# A minibinder on the sheet and helices of a PqqD family protein

The binder covered two adjoining surfaces of a PqqD family protein from an Oscillospiraceae bacterium: the face of a small β-sheet, and a largely hydrophobic groove between the sheet's edge and the target's helices. The binder's N-terminal loop and strand followed the groove and paired with that edge, while its two helices lay across the face.

Target sequence: MKLKYNFVMNKVADKTVAVAVGDDLANFGGFIKMNDTGAFIFGLLKKDITKEEIINAVMNEYEGVTKPEAEASVSEFLDQLKQSDVIE

Starting binder sequence: SPFEIELEIFRLSNLPDEDEEERRKIRKKILKVAENILKSADEEEETTPEQEAIWEELEELPSLFRKLQ

In silico complex, binder last:
């Protein structure tokens, strides 16, 4: 799975904002706002990656997160992106 | 929990069709934000006051979306 559009990301205060660039702005008109954890996962989706690989990356990056927690939170995040037609 | 994921997605398609001028203004703001992000990636600096002002305007958009629905 992978992001459908080319996004640029920047951190403003304690949040990260992503916007589509170039011709993709015509197909995704809007913006995405995330915390640091969301931005970490969103960045992984710039390349083709599996849900299992995302879960493993989260567990390596964040201490104290359990596998069930990572599975649940990552699944919900990906479902929201899929519902908004942001990932293919 | 320190492992909390926050995600908000705002699409122009969620705005009422009746205000094409407002859609055009918001699209221009989003485009300007994208340009500023691309410029900042080359400079390796913290966010400028101009970028922060643009982000603050964009943070008001969720309220606008809710009012127009």
């Amino acid at each position: 799975m992978k992001l459908k559009y080319n996004f640029v990301m920047n951190k403003v205060a304690d949040k990260t904002v992503a916007v589509a660039v170039g011709d993709d702005l015509a197909n995704f008109g809007g913006f995405i706002k995330m915390n640091d954890t969301g931005a970490f996962i969103f960045g992984l989706l710039k390349k083709d990656i599996t849900k299992e690989e995302i879960i493993n990356a989260v567990m390596n990056e964040y201490e104290g997160v359990t596998k069930p927690e990572a599975e649940a939170s990552v699944s919900e995040f990906l479902d929201q992106l899929k519902q908004s037609d942001v990932i293919e | 929990s320190p492992f909390e994921i926050e995600l908000e997605i705002f699409r122009l398609s969620n705005l009422p069709d009746e205000d094409e001028e407002e859609r055009r203004k918001i699209r221009k703001k989003i485009l300007k934000v994208a340009e500023n992000i691309l410029k900042s990636a080359d400079e390796e600096e913290e966010t400028t006051p101009e970028q922060e002002a643009i982000w603050e305007e964009l943070e008001e958009l969720p309220s606008l979306f809710r009012k127009l629905q």

All structures and binding outcomes here were computed, and none was measured. Each variant was built on and compared with the reference, meaning the best design up to that point.

## The first helix and the end of the strand

I30→L + L31→R, both in the binder's first helix, increased predicted affinity and became the reference. Isoleucine 30 had rested against target V19 and G30, whereas leucine reached L25, G30 and F31. Arginine 31 preserved the contact with target L25. Leucine may have fitted this hydrophobic patch better, although neither replacement was tested alone.

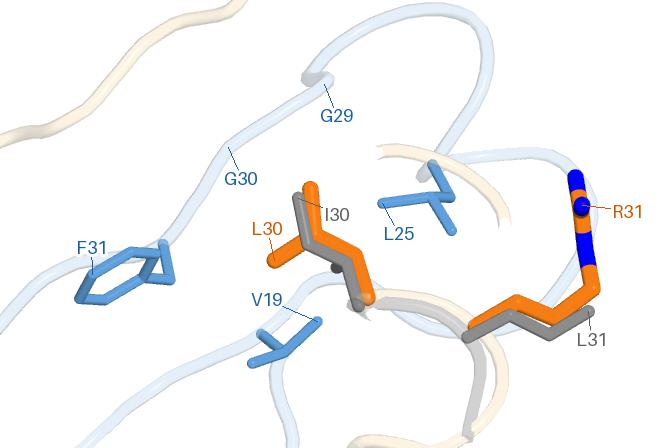
Binder I30→L + L31→R beside target V19, L25, G30 and F31, with old side chains in gray, new ones in orange and target residues in blue. Throughout, dashed lines are the polar contacts of just the one model drawn; the discussion ignores those that don't recur across predictions.

L12→I, just past the binder's strand, left predicted affinity about the same and was not kept. Both residues touched target G29 and made a backbone hydrogen bond to it, an interaction that presumably depended little on side-chain branching.

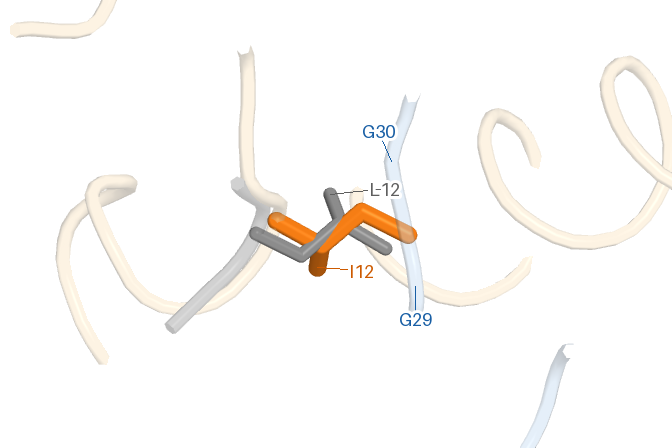
Binder L12→I beside target G29 and G30.

## The groove and the neighboring sheet

I5→Y + L30→H was predicted to destabilize the complex. In the binder's N-terminal loop, tyrosine gained hydrogen bonds to target E76 and Q80 but lost I41. Histidine 30 bonded to the backbone of target G30 while giving up L25 and F31. Both replacements exchanged hydrophobic packing for polar contacts, and either could have caused the decline.

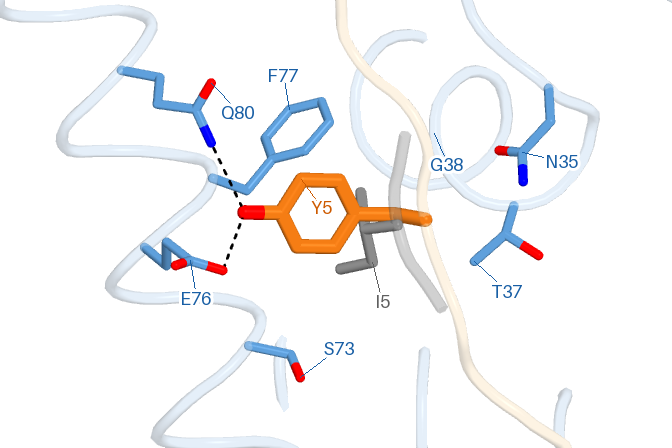
Binder I5→Y among target T37, S73, E76, F77 and Q80.

L7→V + A41→N was predicted to stabilize the complex and was carried forward. On the binder's strand, valine retained target M34, F77 and Q80 but no longer reached L81. In the first helix, alanine 41 had lacked a steady partner, whereas asparagine hydrogen-bonded to target N10 and the M9 backbone. Binder R11 also gained a bond to the target D85 backbone. The added polar contacts offered a plausible explanation, but the credit belonged to the pair.

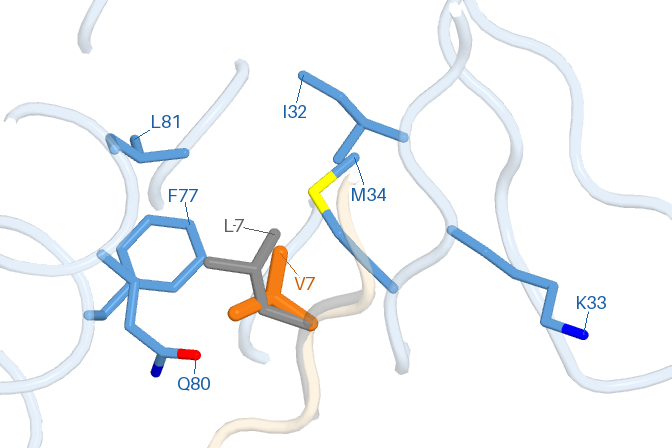
Binder L7→V beside target M34, F77, Q80 and L81.

With I5→S + R27→L, predicted affinity decreased. Serine 5 hydrogen-bonded to target S73 but lost I41 and V74, while leucine 27 in the first helix settled against target L25. Elsewhere, binder L58 lost target F31. These mixed changes did not identify a single cause, and the reference stood.

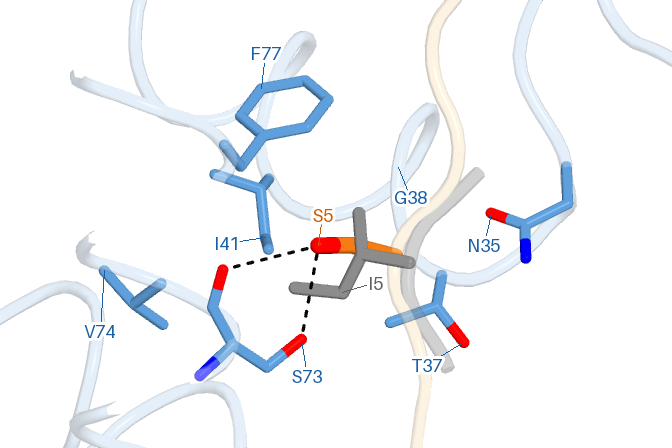
Binder I5→S among target T37, I41, S73, V74 and F77.

## The helices across the sheet face

P2→N + L58→V lowered predicted affinity sharply. Proline 2, near the binder's N-terminus, had leaned on target E69, and asparagine found no lasting contact. In the second helix, leucine 58 had touched target V17 and F31, whereas valine touched V12 and V17. Valine's shorter reach and weaker helix preference may have mattered, as may the loss of the proline.

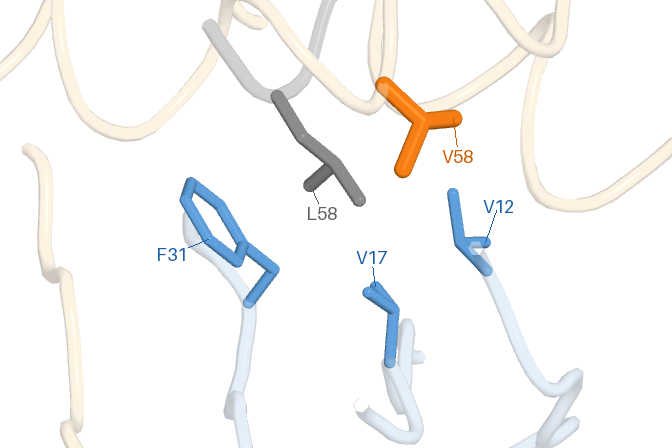
Binder L58→V beside target V12, V17 and F31.

L30→F + N41→V was predicted to destabilize the complex greatly. Phenylalanine met the same target residues as leucine 30, although neighboring binder R31 lost target L25. Valine 41 touched target V8, but its side chain could not reproduce the hydrogen bonds to M9 and N10. Crowding by the ring or the loss of polar pairing might have contributed.

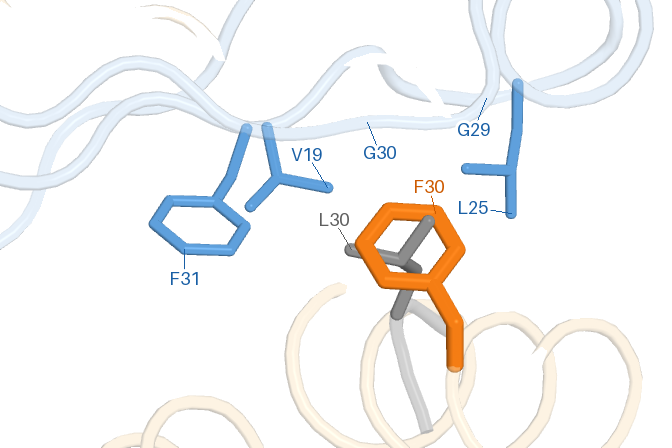
Binder L30→F beside target L25, G29, G30 and F31.

On its own, S40→V in the first helix decreased predicted affinity. The serine hydroxyl had hydrogen-bonded to target N10, which valine only grazed. A branched, nonpolar side chain probably suited this helical site beside an amide less well than a small polar one.

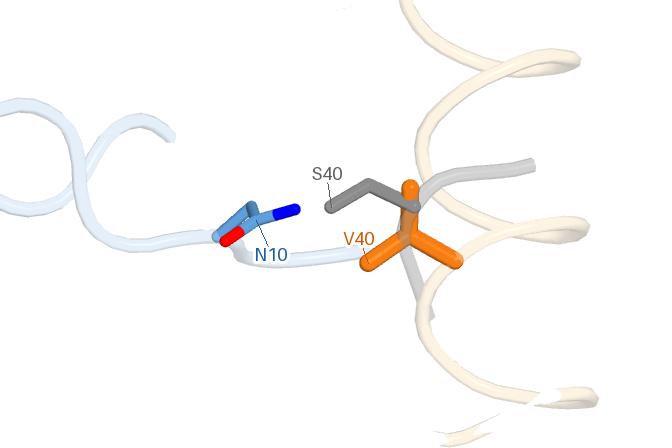
Binder S40→V beside target N10.

## The strand and the target's C-terminal region

Predicted affinity fell with P2→H + R11→M. Histidine 2 lost the contact with target E69. On the binder's strand, arginine 11 had hydrogen-bonded to target Y5 and the backbones of N27, S84 and D85 while lying against F28. Methionine touched F28 and S84 but had no side-chain donors for those bonds. Either loss could have been responsible.

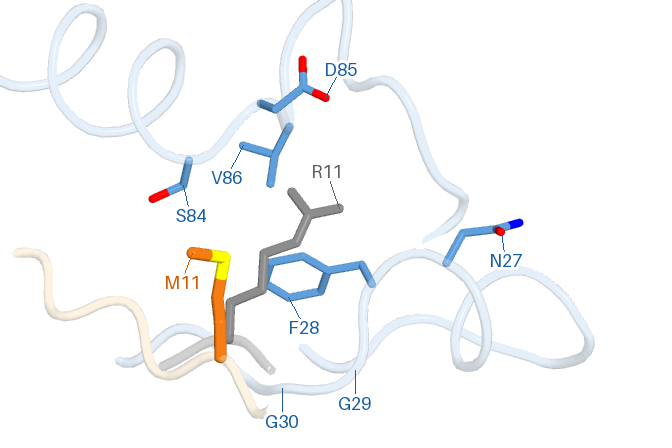
Binder R11→M among target N27, F28, S84 and D85.

R11→L + L38→Q was predicted to destabilize the complex. Leucine 11 kept only target F28, and glutamine 38 in the first helix made scant contact with target V8, where leucine had sat closely. Both variants lacking R11 thus fared worse, suggesting that its guanidinium suited the nearby backbone carbonyls, though each carried a second replacement.

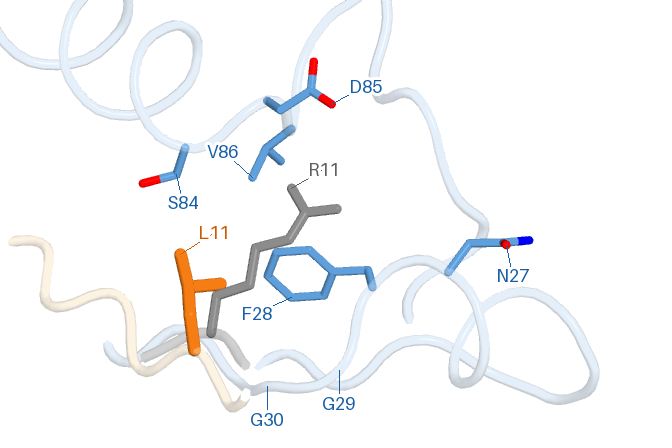
Binder R11→L among target N27, F28, S84 and D85.

V7→E + Q51→R produced a large decrease in predicted affinity. Glutamate 7 lost target M34 and brought a charge beside F77, probably at a cost in desolvation. In the second helix, glutamine 51 had hydrogen-bonded to target N10 and the K11 backbone, whereas arginine merely brushed N10. The two effects could not be separated.

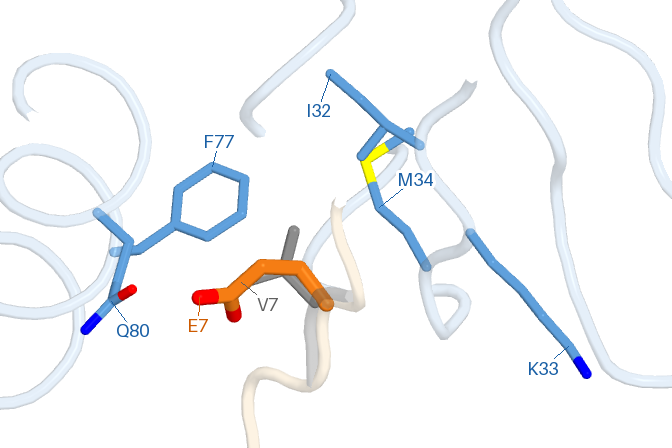
Binder V7→E beside target M34, F77 and Q80.

## The target's lysines and the binder's N-terminal segment

P62→E, in the second helix, increased predicted affinity and gave the new reference. Proline had contacted target F31, while glutamate formed a salt bridge with target K33. This single replacement accounted for the gain, probably through charge pairing and perhaps also by relieving the helix of a proline.

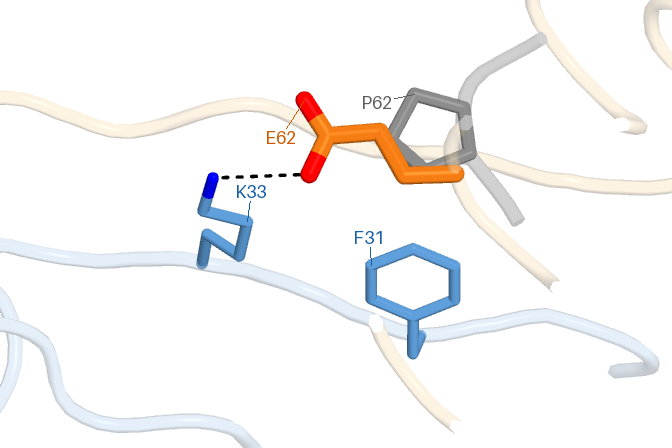
Binder P62→E beside target F31 and K33.

E6→P + R27→L made little difference to predicted stability and was not retained. On the binder's strand, proline stayed against target N35 but gave up glutamate's hydrogen bonds to it and the salt bridge with target K15. Binder position 27 remained at the fringe of the interface. Binder N41 also lost its hydrogen bonds, so these appeared dispensable in this setting.

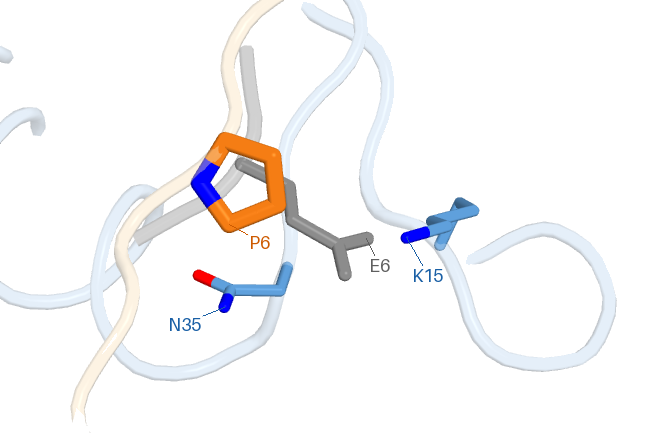
Binder E6→P beside target K15 and N35.

I5→S alone left predicted affinity essentially unchanged, and the reference kept isoleucine. Serine again lost target I41 and hydrogen-bonded to S73, perhaps an even exchange. The earlier decline with I5→S + R27→L therefore could not simply be blamed on serine, and may have reflected the combination or the different reference.

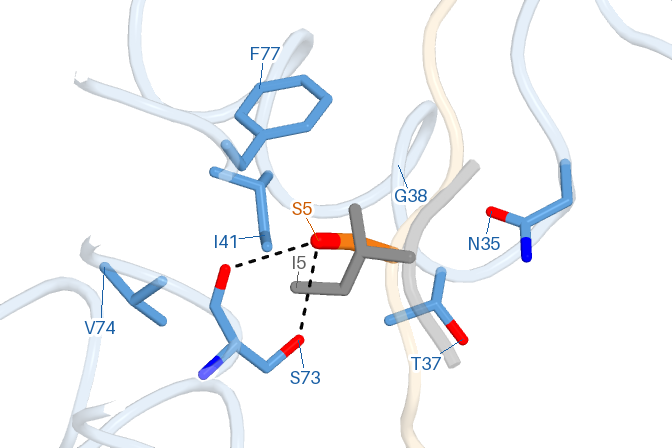
Binder I5→S among target T37, I41, S73 and F77.

For E6→P + L38→V, predicted stability was about level with the reference, which stayed in place. Proline 6 shed the same polar contacts as before, and the shorter valine 38 scarcely reached target V8. Close packing there was evidently not required in this combination.

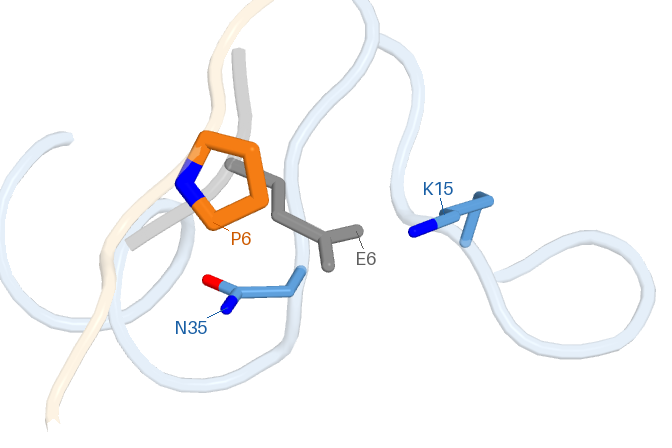
Binder E6→P near target K15 and N35.

E6→P by itself had no appreciable effect on predicted affinity and was not adopted. The bonds to target K15 and N35 disappeared, and, as in the other proline 6 variants, the backbone of binder F3 gained a hydrogen bond to target S73. That bond or a stiffer backbone may have compensated.

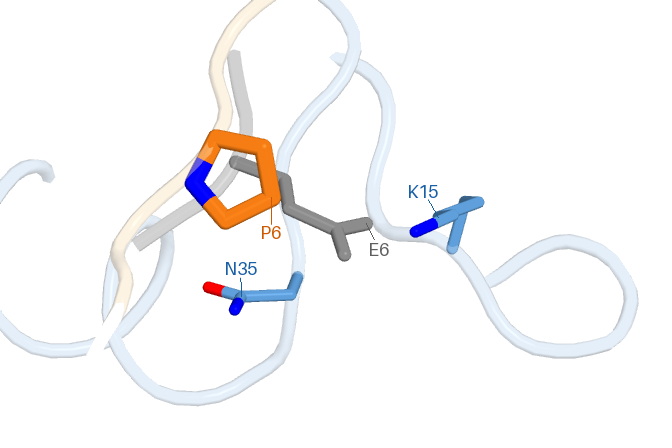
Binder E6→P with target K15 and N35 alongside.

## The whole interface

The best design carried L7→V + I30→L + L31→R + A41→N + P62→E. Its predicted affinity was far higher than that of the starting binder, and its interface was modelled with confidence.

Final binder sequence: SPFEIEVEIFRLSNLPDEDEEERRKIRKKLRKVAENILKSNDEEEETTPEQEAIWEELEELESLFRKLQ

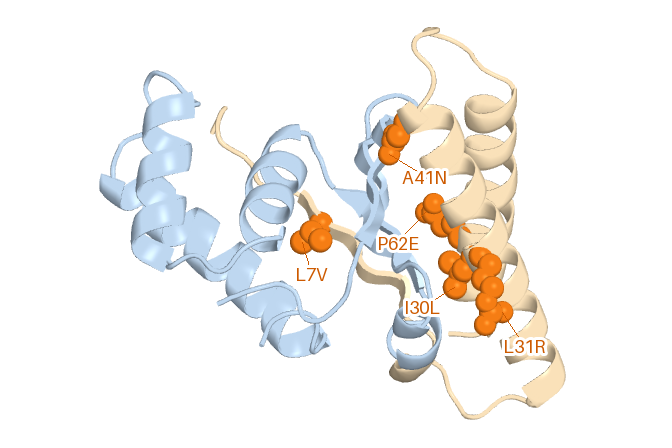
The whole final complex, with the target in pale blue, the binder in pale orange and side chains that differ from the start as orange spheres.

The predictions favored a binder strand paired with the backbone of target G29, F31 and K33, with hydrophobic binder F3, V7 and I9 lining the groove. Across the sheet, they favored leucines at binder positions 30 and 58, both against target F31. Around that core they preferred polar partners: binder R11 for the target backbone at N27 and S84, binder S40, N41 and Q51 near target N10, and binder E62 opposite target K33. Of these side-chain preferences, only those at 40 and 62 were isolated by single replacements, and binder F3 and I9 were never varied.

The models tolerated serine at binder position 5, proline at 6 and isoleucine at 12 without rewarding them. They disfavored valine at 40 and, on the evidence of paired replacements, a negative charge at 7, a ring at 30, a shorter side chain at 58, and the loss of binder P2, R11, N41 or Q51.